# Editing a nanobody against a STAS domain

An arginine on one of the target's helices sits beside a stretch of leucines and valines, giving a binder both a charge and a greasy surface to work with. The target is a STAS domain-containing protein from Algiphilus sp.

Target sequence: MPVESDVTSASITLPADLHMGGIDSLRQTLVAHVEEQGPLTLDGGAVDRVSTAGLQLLVVFFRDRMLVERSTQWTRISDPLRDAVHWLGLADHLALSSHSPLPQS

Starting nanobody: QVQLQESGGGLVQAGGSLRLSCAASEHLDDTDPTGWFRQAPGKEREFVAAILLLGGRTYYADSVKGRFTISRDNAKRTQYLQMSSLKPEDTAVYYCAATEIGGGGGGLGDGKYWGQGTQVTVSS

Backbone model:
């Protein structure tokens, strides 16, 4: 094979349901990507239902990625996801402080 | 209040080996991800190795892959960094680190607990 795959940012699209029905699938997806060496983007635009357990799983993912110093960034954040993150005080843990309700950054 | 204690540093010739140890001084939730960092004179602290929480996997900086091995002894609540094929470039203060679930923001250092450090010096 003369060409290795071109390295681009990998992307994860979060499912609509980060509640009981989607947690196992989310965990498996996150485990598969935690060691991704290139930049990683998360698309949270479809997220409709969020539980504390789903958010904690995302927090653990960001902490692992932060410890190994790999870039993880959001492309889209749905209103339900943004509200849940803000309500539970997890914005800093999920690299979402720049998406605060206030216009200041 | 959790304290981390590193030990095992010292002076070693290039090509040599050392094993560093890190123990918690009191109860720490052992499910938190833990790792080793180092800081060479005049440089920022940099990542070396970690045992990750998701999947329970080990991860290494490219500069140490194949030469360093991180491990954990759950019965002793101690983790180790086995360093082999040491180079003068590995000279640094080595710090054990842990992160807390719910700790600080996305900035490095804000959400980590650090030990006092142990000096490793590799002579050429």
């Amino acid at each position: 094979m003369p060409v290795e795959s071109d390295v681009t940012s990998a992307s994860i699209t979060l499912p609509a349901d980060l509640h009981m029905g989607g947690i196992d699938s989310l965990r498996q997806t996150l485990v598969a990507h935690v060691e991704e060496q290139g930049p990683l983007t998360l698309d949270g635009g479809a997220v409709d239902r969020v539980s504390t357990a789903g958010l904690q799983l995302l927090v653990v993912f960001f902490r692992d990625r932060m410890l190994v110093e790999r870039s993880t960034q959001w492309t889209r954040i749905s209103d339900p996801l943004r509200d849940a993150v803000h309500w539970l005080g997890l914005a800093d843990h999920l690299a979402l402080s720049s998406h605060s309700p206030l216009p200041q950054s | 209040q959790v304290q981390l204690q590193e030990s095992g540093g010292g002076l070693v010739q290039a090509g040599g080996s050392l094993r560093l140890s890190c123990a918690a001084s009191e109860h720490l939730d052992d499910t938190d991800p833990t790792g080793w960092f180092r800081q060479a004179p005049g440089k920022e602290r940099e990542f070396v190795a970690a045992i990750l929480l998701l999947g329970g996997r080990t991860y290494y900086a490219d500069s140490v892959k194949g030469r360093f091995t991180i491990s954990r002894d759950n019965a002793k609540r101690t983790q180790y960094l086995q360093m082999s094929s040491l180079k003068p470039e590995d000279t640094a203060v080595y710090y054990c680190a842990a992160t807390e679930i719910g700790g600080g923001g996305g900035g490095l250092g804000d959400g980590k607990y650090w030990g006092q450090g142990t000096q490793v010096t590799v002579s050429s």

Numbering runs sequentially along each chain, not by an antibody scheme, and edits always refer to the binder. All structures and outcomes here come from comparing computed models, with nothing measured.

At the start, the binder's CDR1 and CDR3 loops meet that arginine, target R63. CDR2 lies against target V31, V34 and D64, while framework residues F37 and F47 cover target L67 and V68.

## 1. L54D+G103T

Is L54D+G103T predicted to bind worse than the starting design? Yes, far worse, with no reliable pose. In CDR2, L54 nestles among target L30, V31, V34, V60 and F61, where a charged aspartate would probably be costly to bury. However, the CDR3 edit may also disturb G103's backbone hydrogen bond to target H93.

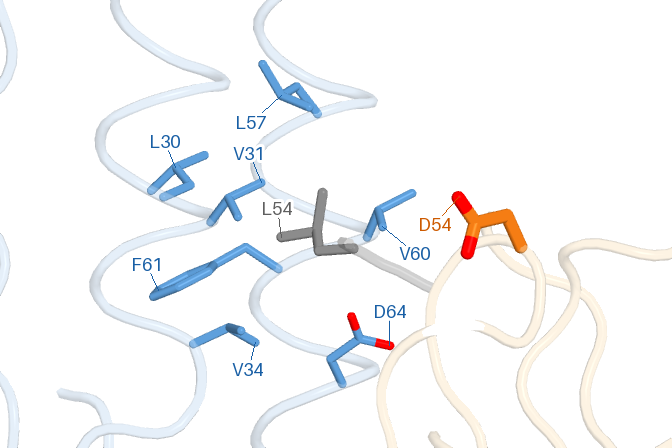
L54D laid onto the earlier pose near target V31, V34 and F61, with the old side chain gray, the new one orange and target residues blue. Throughout, dashed lines are the polar contacts of just the one model drawn; the discussion ignores those that don't recur across predictions.

## 2. D32G+K112L

How does D32G+K112L compare in predicted affinity with the best design so far, still the starting one? It matches closely and is not kept. Glycine gives up D32's salt bridge to target R63, though binder T31 gains a hydrogen bond there, perhaps compensating. In CDR3, K112 rests on target L67, whereas leucine only grazes M66 and L67.

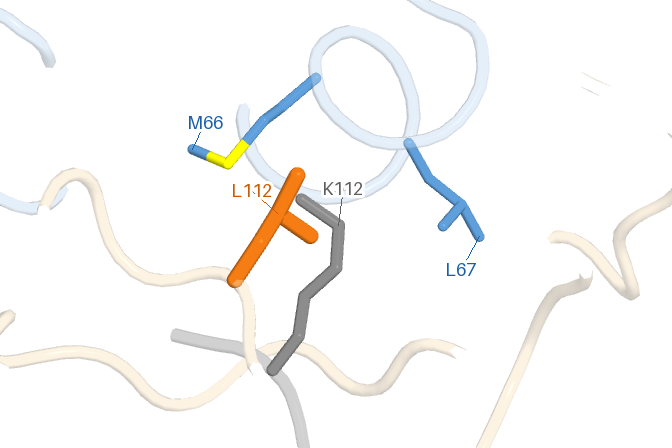
K112L beside target M66 and L67.

## 3. L53F

What would you expect from L53F? Expect roughly unchanged binding, so leucine stays. Both side chains lie against target V60, and this CDR2 position keeps its backbone hydrogen bond to target D64. The ring fits but appears to add little.

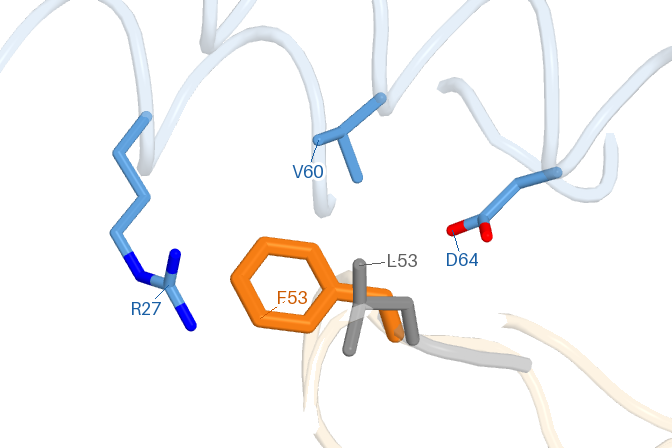
L53F with target R27, V60 and D64.

## 4. T99S+G105I

Does T99S+G105I reduce predicted affinity? Yes, it seems to, and the pose becomes uncertain. In CDR3, T99 hydrogen-bonds to target R63, and G105 brushes target D92. Serine removes a methyl group while isoleucine adds bulk to a flexible glycine run, and either could be responsible.

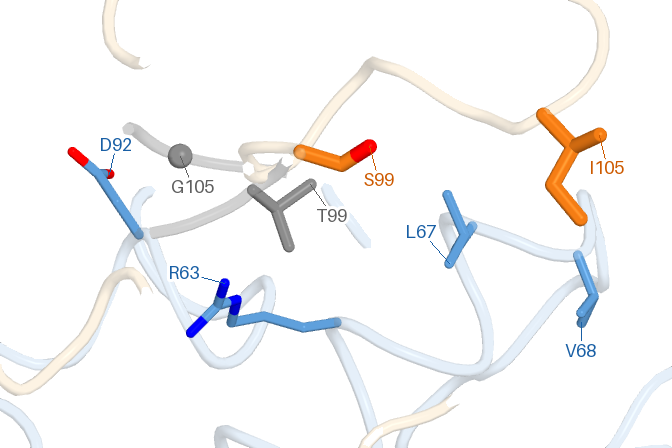
T99S+G105I with target R63, L67, V68 and D92.

## 5. Y59E+T99E

In the model, does Y59E+T99E tighten or loosen the complex? It loosens it greatly, leaving no dependable pose. Y59 in CDR2 covers target V68 and hydrogen-bonds to target R70. Glutamates might seem suited to R70 and R63, but they sacrifice the aromatic ring and put charge near a greasy surface, which may outweigh any attraction.

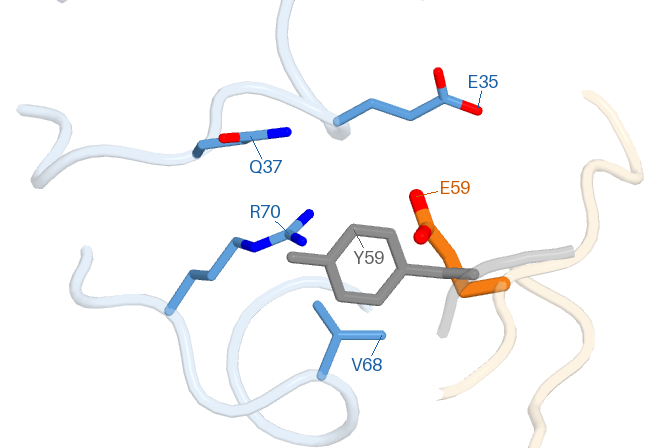
Y59E near target E35, V68 and R70.

## 6. R57L+G106R

What is R57L+G106R likely to do to predicted binding? It likely diminishes it sharply, and no convincing pose emerges. Leucine cannot make the salt bridge between CDR2's R57 and target E35. Arginine also replaces a tiny CDR3 residue skimming target M66 and D92, so the two effects cannot be separated.

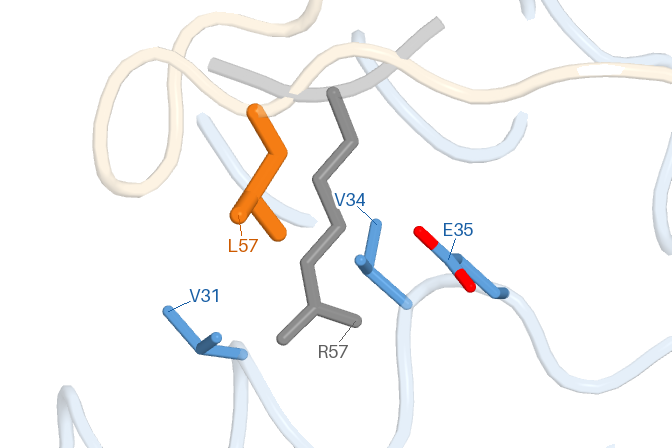
R57L near target V31, V34 and E35.

## 7. T99V

Is T99V going to bind worse in the model? No, about equally, and it is not adopted here. Valine has threonine's shape without the hydroxyl, and trades hydrogen bonds to target R63 for nonpolar contact with R63, M66 and L67. The hydroxyl therefore looks dispensable.

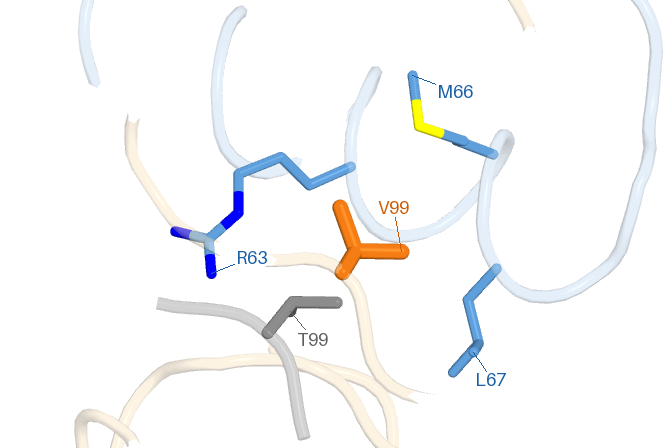
T99V against target R63, M66 and L67.

## 8. G55L+R57Y

How does G55L+R57Y compare with the best design so far? Its predicted binding falls far short, with no trustworthy pose. G55 in CDR2 only just reaches target V31, and leucine may crowd the spot or strain the loop. Tyrosine also removes the charge pairing with target E35, so the cause stays open.

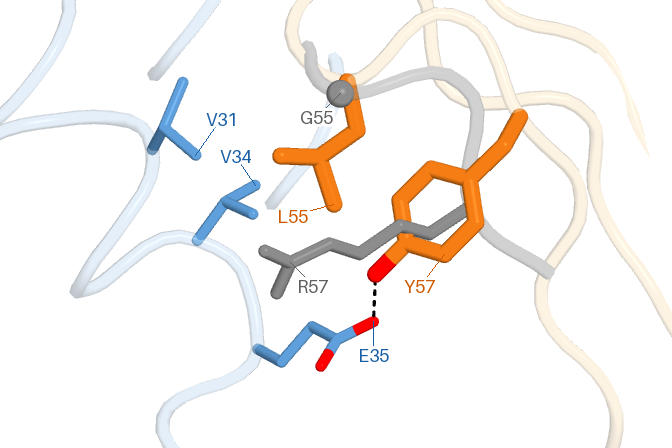
G55L+R57Y beside target V31, V34 and E35.

## 9. L52I

What would you expect from L52I? Expect much weaker binding, as the model finds no settled pose. L52 in CDR2 fits against target V34 and D64. Isoleucine is just as greasy but branches closer to the backbone, which suggests that shape matters here.

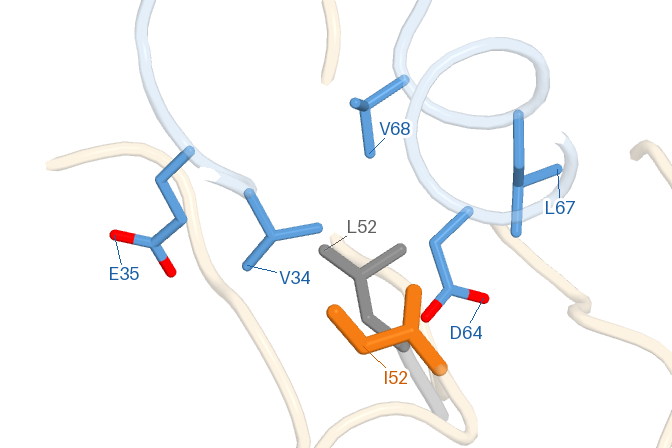
L52I among target V34, E35, D64, L67 and V68.

## 10. G55T+I101A

Does G55T+I101A reduce predicted affinity? No, affinity seems to increase, and this becomes the best design so far. Threonine settles against target V31, which glycine hardly reaches. In CDR3, alanine gives up I101's contact with target R63 and lightly touches H93. Better filling at 55 or less bulk at 101 could explain the gain, although CDR2 also loses some contact with target V60 and F61.

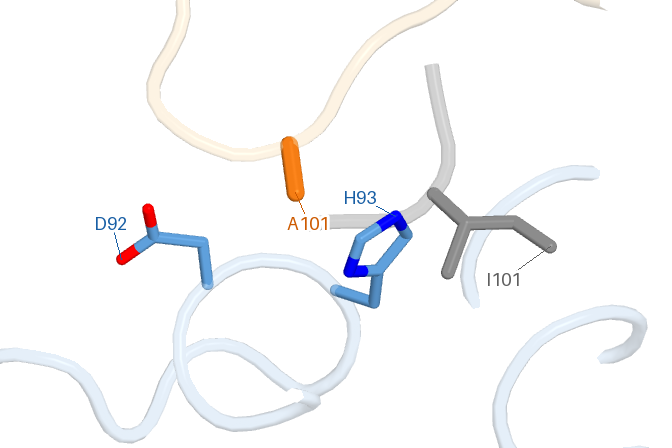
I101A near target D92 and H93, with the old binder laid onto the new pose.

## 11. K112F

Does K112F tighten or loosen the modelled complex? Neither, and lysine stays. In the current design K112 touches target L67 and forms a salt bridge with E69. Phenylalanine lies on target M66 and L67 instead, apparently an even trade.

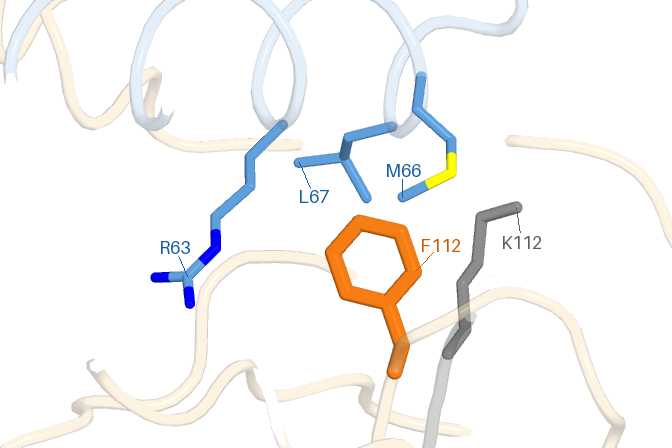
K112F near target R63, M66 and L67, with the old binder laid onto the new pose.

## 12. G111W

What is G111W likely to do to predicted binding? It likely diminishes it. G111 in CDR3 grazes target M66, but tryptophan finds no lasting partner. The pose shifts, and binder F37 and F47 lose their hold on target L67, E69 and V68. The bulky ring may be rearranging the loop.

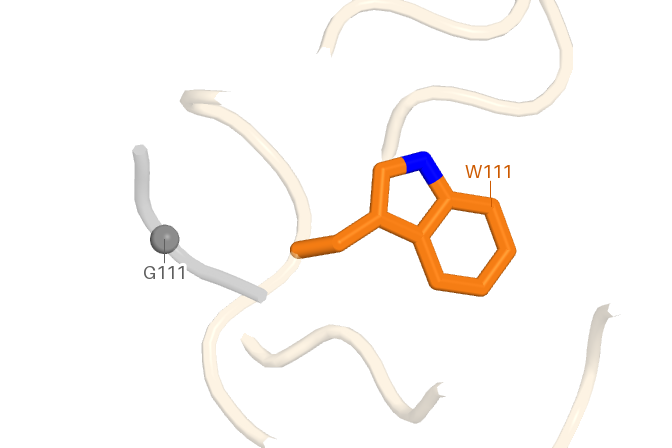
G111W, with the old binder laid onto the new pose and no target residue close enough to draw.

## 13. L53I

Is L53I predicted to bind worse? Yes, worse. Isoleucine keeps the backbone bond to target D64 and even restores contact with V60, but the pose shifts and the same framework contacts disappear. Since phenylalanine is tolerated in design 3, branching near the backbone is a likelier problem than size.

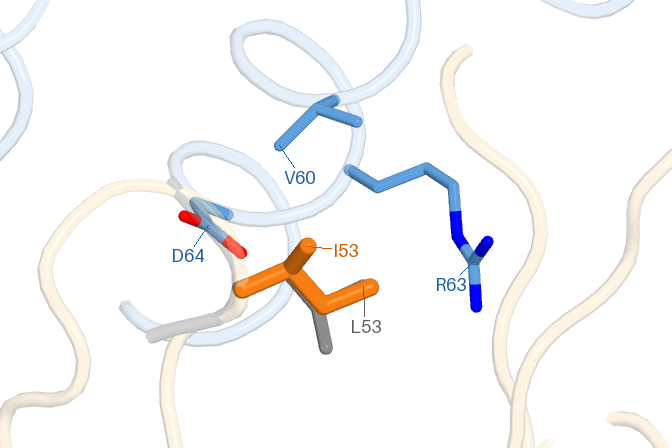
L53I with target V60, R63 and D64.

## 14. T55L+K112I

How does T55L+K112I compare with the best design so far? Predicted binding falls far short, and the pose is unreliable. The edits replace threonine against target V31 and remove the salt bridge to target E69. Position 112 accepts other uncharged residues, while both designs with L55 fare badly, so suspicion falls on that leucine, though it is never tested alone.

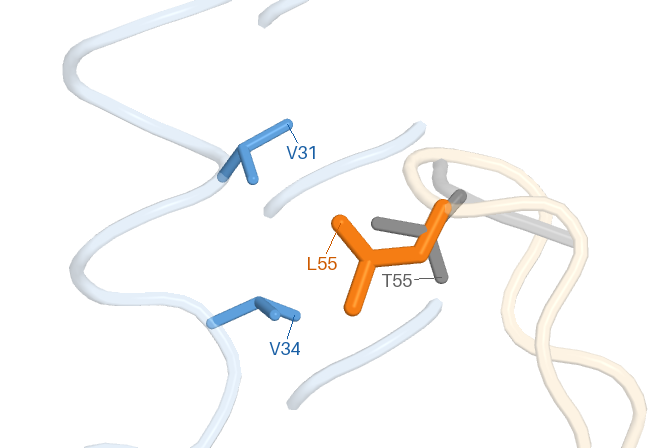
T55L beside target V31 and V34.

## 15. D32Y

What would you expect from D32Y? Expect stronger binding, and this edit joins the best design so far. By now D32 in CDR1 scarcely touches target R63. Tyrosine lies against it, and binder T31 gains a backbone hydrogen bond to it. An aromatic ring suits arginine's flat, charged end and long stem, which plausibly explains the gain.

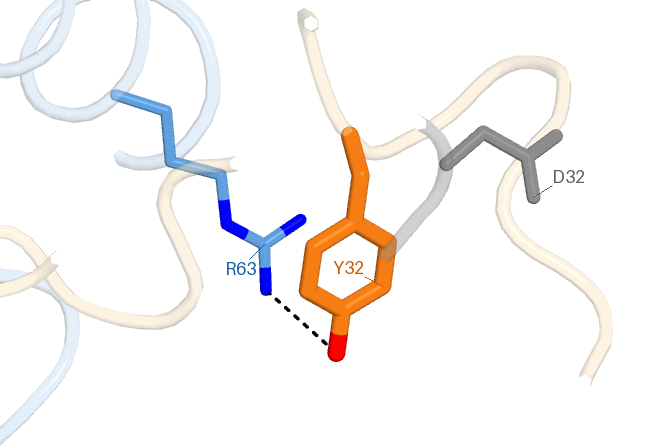
D32Y beside target R63, with the old binder laid onto the new pose.

## 16. R57S+T99V

Does R57S+T99V reduce predicted affinity? No, affinity seems to rise, and both edits are kept. Serine gives up the salt bridge to target E35, so that pairing is evidently not essential. Valine keeps the contacts threonine now makes with target R63, M66 and L67, without its hydrogen bond. T99V alone is neutral in design 7, but the background has changed, so neither edit can claim the credit.

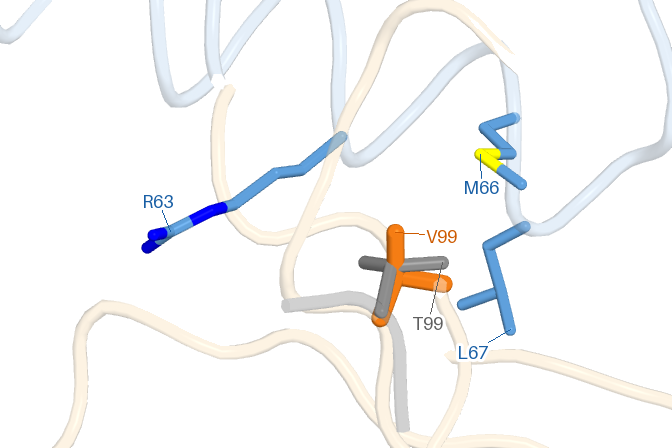
T99V with target R63, M66 and L67.

## What this target wants

The best design overall carries D32Y+G55T+R57S+T99V+I101A. It is predicted to bind far better than the start, with a confidently modelled interface.

Final nanobody: QVQLQESGGGLVQAGGSLRLSCAASEHLDDTYPTGWFRQAPGKEREFVAAILLLTGSTYYADSVKGRFTISRDNAKRTQYLQMSSLKPEDTAVYYCAAVEAGGGGGGLGDGKYWGQGTQVTVSS

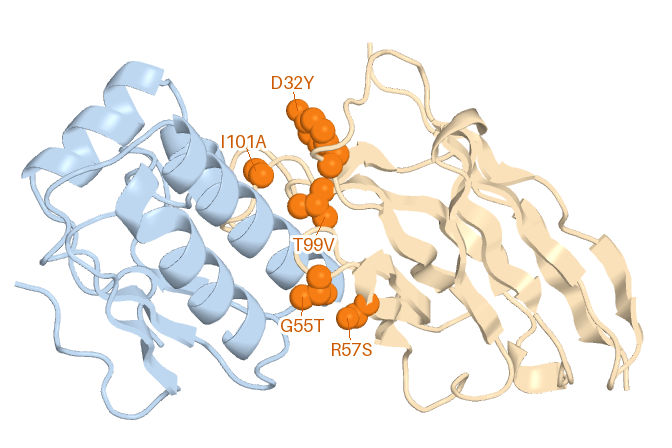
The final complex, with the target pale blue, the binder pale orange and side chains that differ from the start as orange spheres.

The predictions favor surrounding target R63 with an aromatic ring at binder position 32, hydrogen bonds from T31, and a compact, uncharged residue such as valine at 99. In CDR2 they favor leucines at 52 and 54 against the greasy patch around target V34, backbone bonds from 53 and 54 to target D64, and a modest threonine at 55 against target V31. Binder F37, F47 and Y59 cover target L67 and V68, while the CDR3 backbone bonds to target H93.

Salt bridges from binder positions 32, 57 and 112 appear optional. The predictions argue against isoleucine at 52 or 53 and tryptophan at 111. More tentatively, since these edits come only in pairs, they discourage acidic residues at 54, 59 or 99, leucine at 55, and larger side chains in the CDR3 glycine run.